# Mutating a nanobody against translation initiation factor IF-1

The target was bacterial translation initiation factor IF-1: MVKEKNDAIELIGRVMKCLPNTKFLVEIRDTNKPEEKFTVECYLSGKMRVHYIKIIVGDVVTVEMSPYDLSKGRIIYRHNKNLEEVLKEREQGTQEQK

The starting nanobody, numbered sequentially rather than by an antibody scheme, was: DVQLVESGGGLVQPGGSLRLSCAASGRTFSDYAMGWFRQAPGKAREFVVAINPSGITSDAVSLEGRFTISRDNAKNTVYLQINSLRPEDTAVYYCASQGNSGRPTFSWESRMDYWGQGTLVTVSS

Backbone model:
């Protein structure tokens, strides 16, 4: 049986630093352990690049990561809300399907 | 078998610094995340700092950058540098290493399959 290729985890984070070559250090906060930082180097998804989505320090993003690879992440969405609002909405949306 | 052995613990004065070492054996650890955790008496074990396979480090928010992880791949050894020591840093410090399995969720502790026996750090005036 071929294993499913969509094992990716979506995580919420804040951009801490912009790096050369359109890379970013993102601090992940979408965990049950908010005291723990998880910082990872991220790149933009192809869709975000073709839509000219600009990322700056402080932006709240959704990062896609492999459950097997802790070395990199892919930014797939930029939120227009602060981190606390996004985390609250994610908890409510997960618990209350509409 | 993967084995992790911590060393370098002891009694230190507040404001001092200490470097702990973790000798890893049983595999080359450079492809794995490594971390330090601590457990004070009567408290749950807590995350201190980790280094991922690409060398990016992460620390606990409350520790204010006083804890720095590094590793020496040639010696298969990971280090914890602790600066500006405080009495509340008194704890048993554990080295831990990522396993080979993926996880559907993330926390540093859940990713760690191999643990050392711990080394005691006591900070007292």
């Amino acid at each position: 049986m071929v294993k499913e290729k969509n094992d990716a985890i979506e995580l919420i984070g804040r951009v801490m630093k912009c790096l050369p070559n359109t890379k970013f250090l993102v601090e992940i906060r979408d965990t049950n352990k908010p005291e723990e930082k998880f910082t990872v180097e991220c790149y933009l998804s192809g869709k975000m690049r073709v839509h000219y989505i600009k990322i700056i320090v402080g932006d709240v993003v959704t990062v896609e990561m492999s459950p097997y690879d802790l070395s990199k992440g892919r930014i797939i969405y930029r939120h227009n809300k602060n981190l606390e609002e996004v985390l609250k909405e994610r908890e409510q949306g997960t618990q209350e399907q509409k | 078998d993967v084995q992790l052995v911590e060393s370098g613990g002891g009694l230190v004065q507040p404001g001092g610094s200490l470097r702990l070492s973790c000798a890893a054996s049983g595999r080359t650890f450079s492809d794995y995340a490594m971390g330090w955790f601590r457990q004070a008496p009567g408290k749950a074990r807590e995350f201190v700092v980790a280094i991922n396979p690409s060398g990016i480090t992460s620390d606990a928010v409350s520790l204010e950058g006083r804890f720095t992880i590094s590793r020496d791949n040639a010696k298969n050894t990971v280090y914890l540098q602790i600066n500006s020591l405080r009495p509340e840093d008194t704890a048993v410090y554990y080295c831990a290493s990522q396993g080979n399995s993926g996880r559907p969720t993330f926390s540093w502790e859940s990713r760690m399959d191999y643990w050392g026996q711990g080394t005691l750090v006591t900070v007292s005036s």

All structures and effects on binding described here were computed, and none has been tested by experiment.

## 1. S107V

S107V, in CDR3, was predicted to be strongly deleterious, so the starting design remained the parent. The serine had rested against target K33, whereas the valine design could not be placed reliably on the target. A branched, nonpolar side chain may fit poorly beside this charged loop.

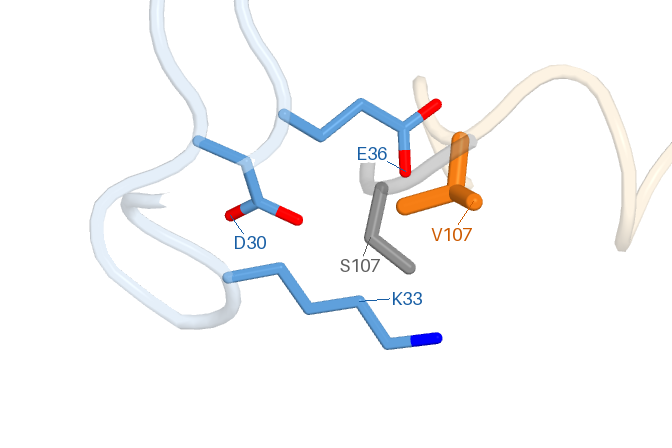
S107V beside target D30, K33 and E36, with the old side chain gray, the new one orange and target residues blue. Only one of the repeated predictions is pictured each time, with dashes for its possible hydrogen bonds; the text follows the consensus of the predictions, so the two can differ.

## 2. N52D

The CDR2 mutation N52D scored below the parent and was dropped. The asparagine had formed a hydrogen bond to the backbone of target L70; with aspartate, the binding mode became uncertain. Aspartate has a similar shape but adds a charge and cannot donate a hydrogen bond, which may be what this site required.

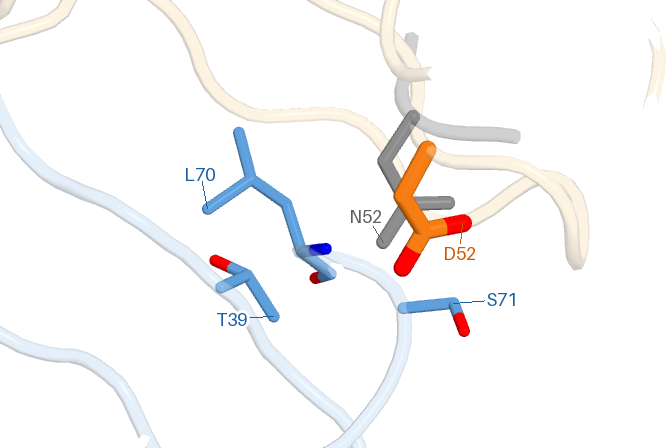
N52D with target T39, L70 and S71.

## 3. S101T

With S101T in CDR3, the nanobody was less likely to bind, by the model, and the parent stayed. The serine had only grazed target Y68, yet adding a methyl group left no dependable complex. So faint a contact did not explain the loss.

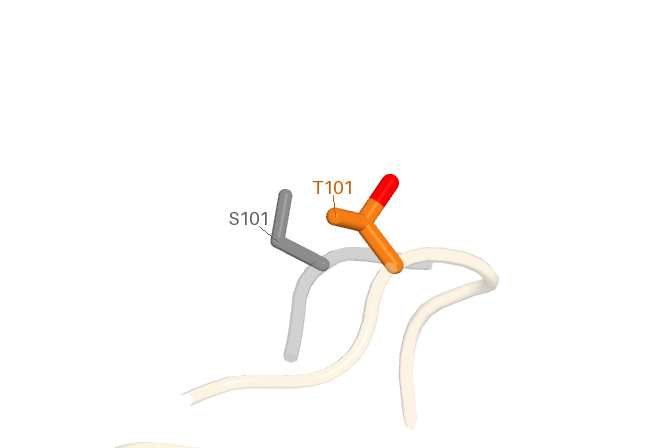
S101T, with no target residue near enough to be drawn.

## 4. S107T

S107T was predicted to bind worse and was discarded. The serine's contact with target K33 gave way to an unresolved binding mode. Threonine is shaped like valine but keeps a hydroxyl, and its milder penalty suggested that polarity helped without making up for the added bulk.

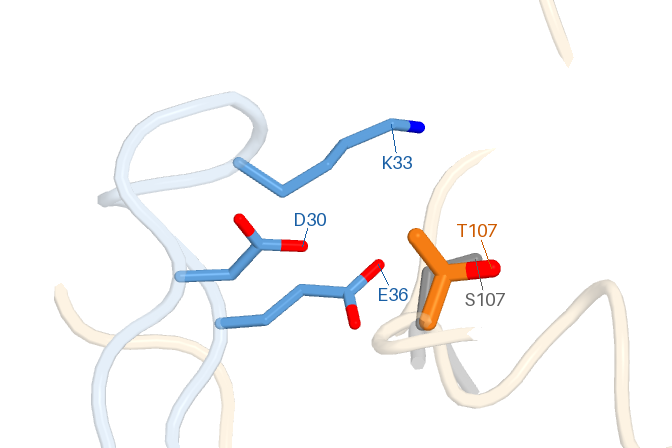
S107T with target D30, K33 and E36.

## 5. S54R

Predicted binding was stronger with S54R, in CDR2, and this design became the parent. The serine had just brushed target S71. Arginine lay against that residue and reached target E41, forming a salt bridge. A long, positive side chain probably paid off by engaging a carboxylate beyond serine's reach, even though binder F106 lost contact with target L70.

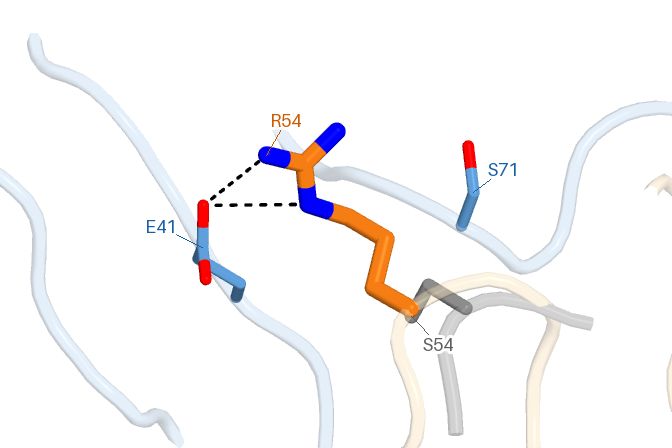
S54R with target E41 and S71.

## 6. S58N

S58N, also in CDR2, scored below the new parent and was not kept. The serine had touched target K37 and hydrogen-bonded to the backbone of target T39. Asparagine preserved both interactions, contacted target F38 and T39, and also bonded to the T39 side chain. Meanwhile, binder F106 traded target D30 for L70. The richer contacts did not account for the decline, though the larger side chain may have strained the fit.

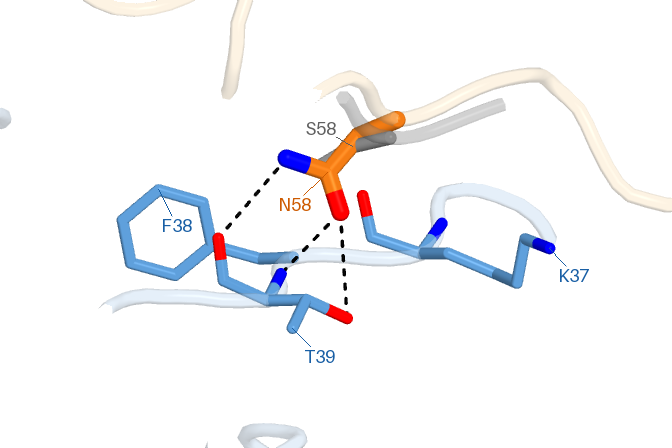
S58N with target K37, F38 and T39.

## 7. S58E

S58E was predicted to bind much worse, leaving the parent in place. No convincing complex emerged. Although target K37 offered a positive charge nearby, glutamate was probably too long, and unable to donate a hydrogen bond, to replace serine against the backbone of target T39.

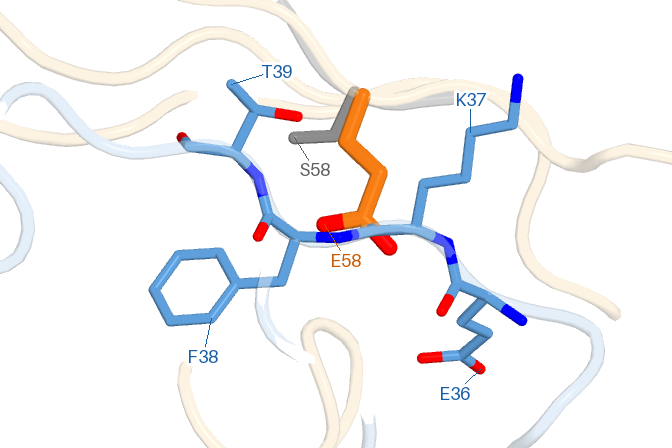
S58E laid onto the parent's pose, with target E36, K37, F38 and T39.

## 8. F106H

The CDR3 mutation F106H was predicted to be beneficial and was carried forward alongside S54R. Phenylalanine had lain against target L11, I28, R29, D30 and F38, whereas histidine only skimmed target N32. Elsewhere, binder P104 gained contact with target I9 and M65, and binder N52 with target S71. Giving up the hydrophobic ring may have let the loops settle more favorably, a reminder that a residue with many neighbors is not necessarily helping.

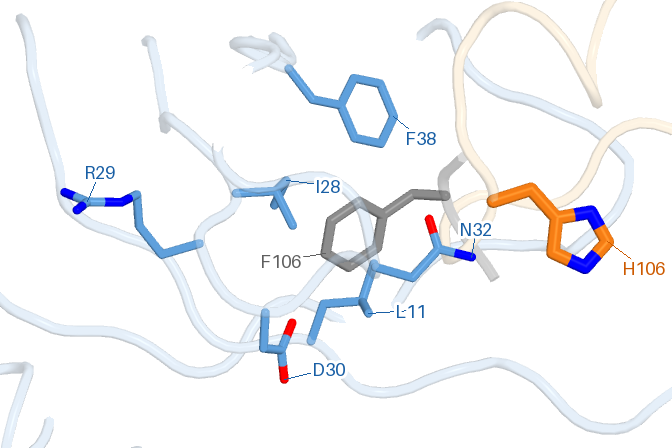
F106H with target L11, I28, R29, D30, N32 and F38.

## 9. G102P

G102P, in CDR3, weakened predicted binding and was set aside. Glycine had hardly reached target P67, while proline sat against target P67 and Y68. In CDR2, however, binder N52 left target S71, and binder R54 moved away from the like-charged target K72. Proline restricts the backbone, and that constraint may have cost more than its new contacts returned.

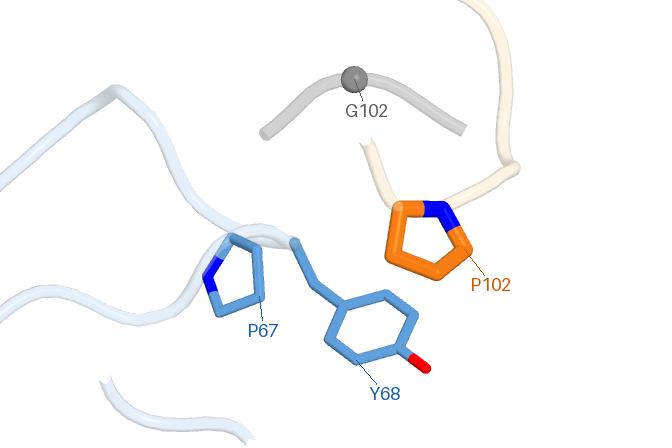
G102P with target P67 and Y68, with the parent laid onto the new pose.

## 10. R103G

The design carrying R103G, in CDR3, scored far below the parent and was rejected. Arginine had made only glancing contact with target I9, P67 and L70, yet the model could not settle on a complex without it. Those contacts hardly explained the effect; glycine may have made the loop too flexible.

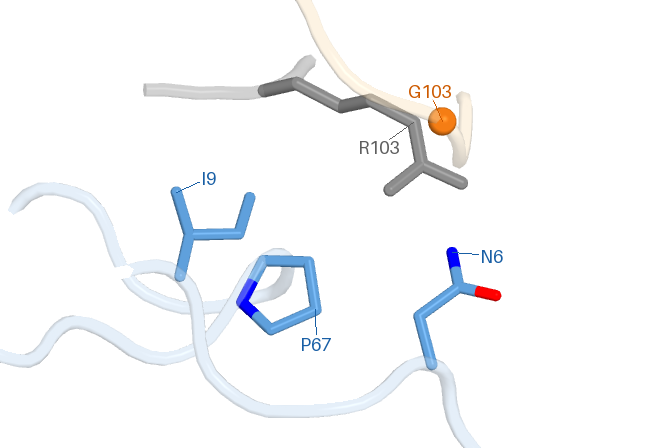
R103G laid onto the parent's pose, with target N6, I9 and P67.

## 11. S58T

S58T made the nanobody much less likely to bind, by the model, and was not retained. Threonine could in principle have kept serine's hydrogen bond to the backbone of target T39, but no trustworthy arrangement was found. Its methyl branch may have crowded the target strand or misdirected the hydroxyl.

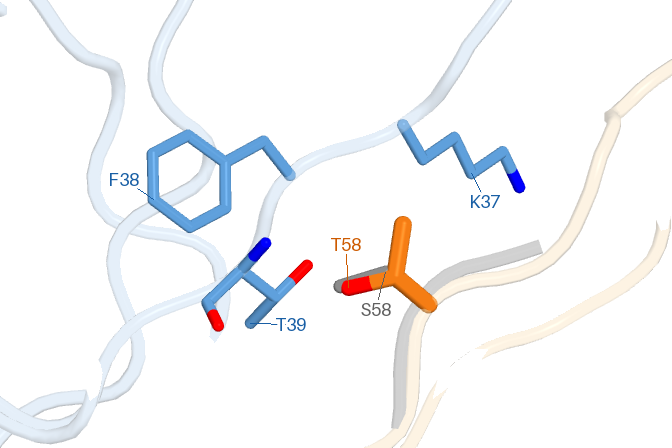
S58T laid onto the parent's pose, with target K37, F38 and T39.

## 12. D59S

D59S, in CDR2, scored above the parent and joined S54R and F106H in the next one. Aspartate had made both a salt bridge and a main-chain hydrogen bond with target K37; serine kept only the latter. The salt bridge was apparently dispensable, perhaps because burying part of a charge carries its own cost.

Binder R54 also drew away from target K72, possibly easing repulsion, and binder N52 lost contact with target S71. The same changes had accompanied G102P, however, so they could not explain the gain alone.

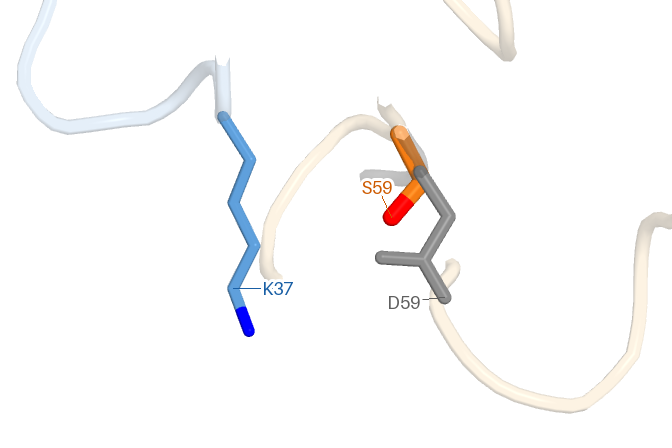
D59S with target K37.

## 13. Q98K

Q98K, in CDR3, was predicted to be deleterious, and the parent was unchanged. Glutamine had hydrogen-bonded to the backbone of target Y68 and leaned on target L70. Lysine kept only a faint contact with Y68, and the nanobody shifted.

Binder N52 lost its bond to the target L70 backbone, and binder P53 left target S71. In the framework, F47 moved from target E36 to F38, the backbone of R45 bonded to target K33, and E46 came close to the like-charged target E36. The glutamine amide probably helped hold the original alignment.

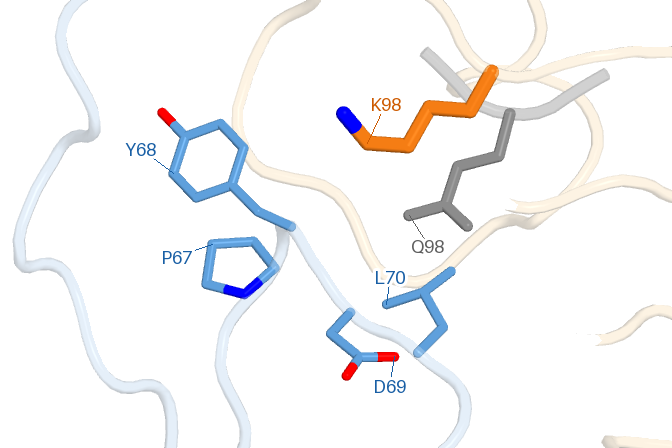
Q98K with target P67, Y68, D69 and L70.

## 14. S58L

Predicted binding was much weaker with S58L, which was discarded. In this parent, serine touched target F38 and bonded to the backbone of target T39. Leucine might seem a good partner for an aromatic ring, but it adds bulk and cannot make that bond, and the design found no well-defined position on the target.

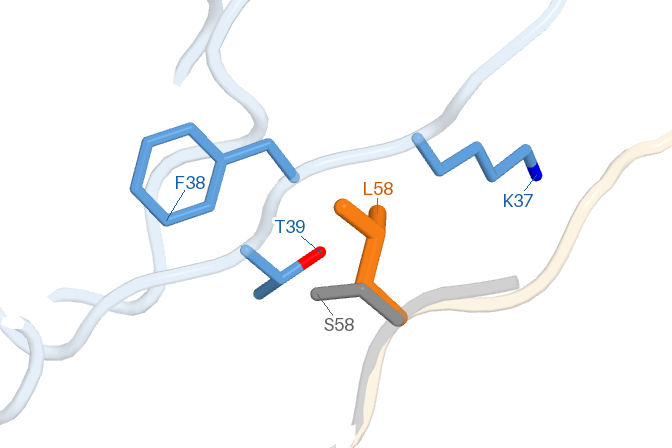
S58L laid onto the parent's pose, with target K37, F38 and T39.

## 15. S107F

S107F scored far below the parent and was also dropped. Instead of meeting target K33 as serine had, phenylalanine contacted target M16 and G58 in a different binding mode. The ring was probably too large for the original site, consistent with the valine and threonine results.

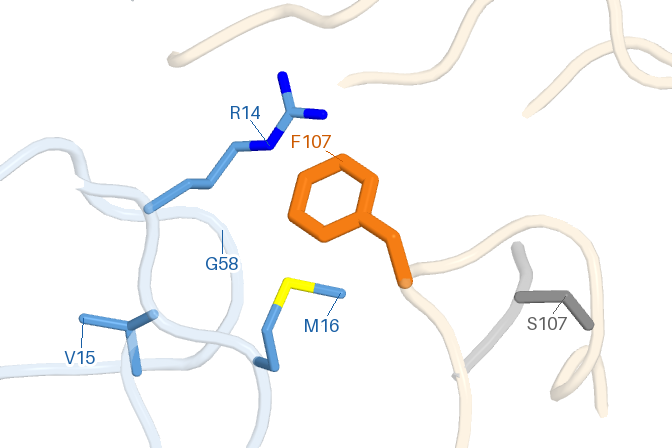
S107F with target R14, V15, M16 and G58, with the parent laid onto the new pose.

## 16. S107R

The S107R design was predicted to bind far worse and was not adopted. Its placement was unreliable, so no new contacts could be assigned. Arginine would have brought both bulk and a positive charge to where serine met target K33. Size was the likeliest common problem at this position, since every replacement was larger than serine.

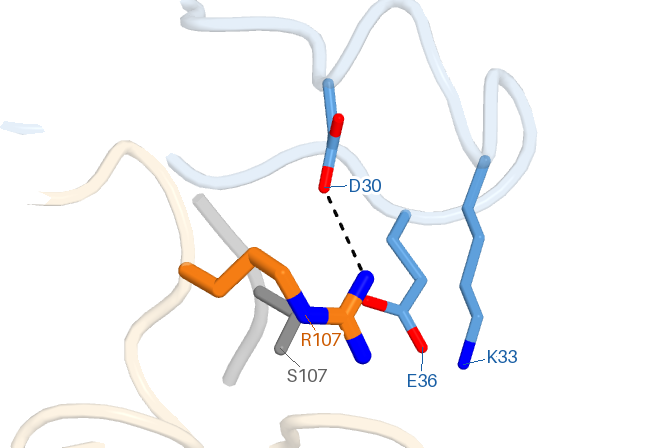
S107R with target D30, K33 and E36.

## 17. S58A

S58A was predicted to be highly deleterious, so the parent stood. Alanine removes only the hydroxyl that had bonded to the backbone of target T39, yet the complex became uncertain. Crowding could not explain this result, which pointed to the hydrogen bond itself as important.

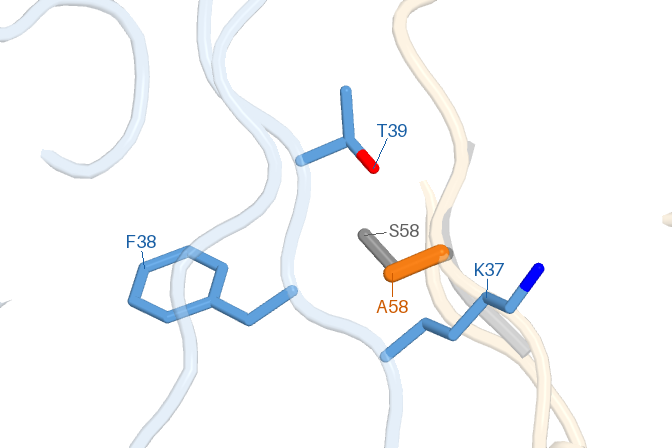
S58A laid onto the parent's pose, with target K37, F38 and T39.

## 18. S58K

By the model, S58K left the nanobody far less likely to bind, and it was rejected. No credible complex replaced the one in which serine met target F38 and T39. Lysine can donate hydrogen bonds, but it is long and would have carried a positive charge near target K37. Together, the mutations here suggested a need for a short, precisely placed polar group; asparagine, which visibly kept the bond, lost least.

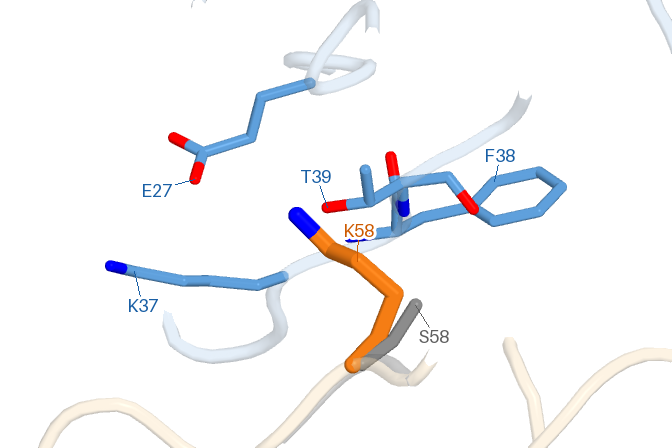
S58K laid onto the parent's pose, with target E27, K37, F38 and T39.

## 19. I56S

I56S, in CDR2, greatly weakened predicted binding and was not kept. Isoleucine had covered target L25 and T39, and with serine the model gave no clear binding mode. A small polar side chain probably could not supply the hydrophobic contact that this patch of strand offered.

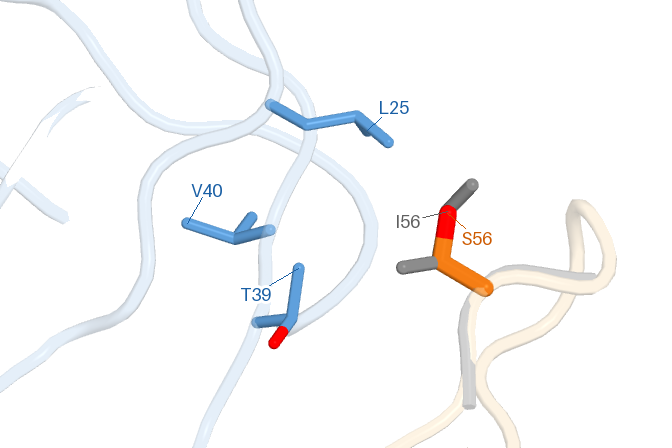
I56S laid onto the parent's pose, with target L25, T39 and V40.

## What the predictions favored

The best design was design 12, which combined S54R, F106H and D59S and scored far above the start, although its modeled interface was only moderately confident: DVQLVESGGGLVQPGGSLRLSCAASGRTFSDYAMGWFRQAPGKAREFVVAINPRGITSSAVSLEGRFTISRDNAKNTVYLQINSLRPEDTAVYYCASQGNSGRPTHSWESRMDYWGQGTLVTVSS

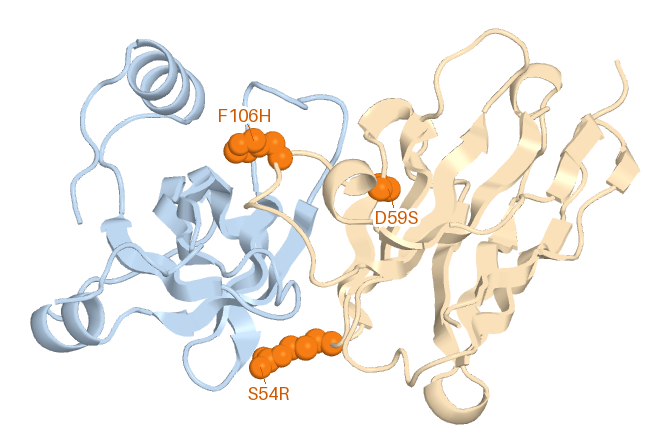
The final complex, with the target pale blue, the nanobody pale orange and the side chains that differ from the start as orange spheres.

The predictions favored a binder that followed the target from E35 to T39, largely through hydrogen bonds to its backbone. Binder S58 bonded to T39, S59 and W108 to K37, and V61 to E35. At position 58, serine was preferred to every alternative tried. Position 59 did better with serine than aspartate, and in the final model binder E64 supplied a salt bridge to target K37.

Nearby, the model favored a hydrophobic side chain at 56 over target L25 and T39, and a long, positive one at 54 to reach target E41, despite the like-charged target K23 close by. Neutral amides at 52 and 98 suited the backbones of target L70 and Y68, respectively. Binder W108 and R111 lay against target F38 and L70, though neither was varied.

In CDR3, the predictions favored a small serine at 107 beside target K33, histidine over phenylalanine at 106, and the original S101, G102 and R103. They argued against added bulk at 58 or 107, removing the hydroxyl at 58 or the hydrophobic side chain at 56, replacing the amides at 52 or 98 with charges, and judging a mutation only by the contacts it added.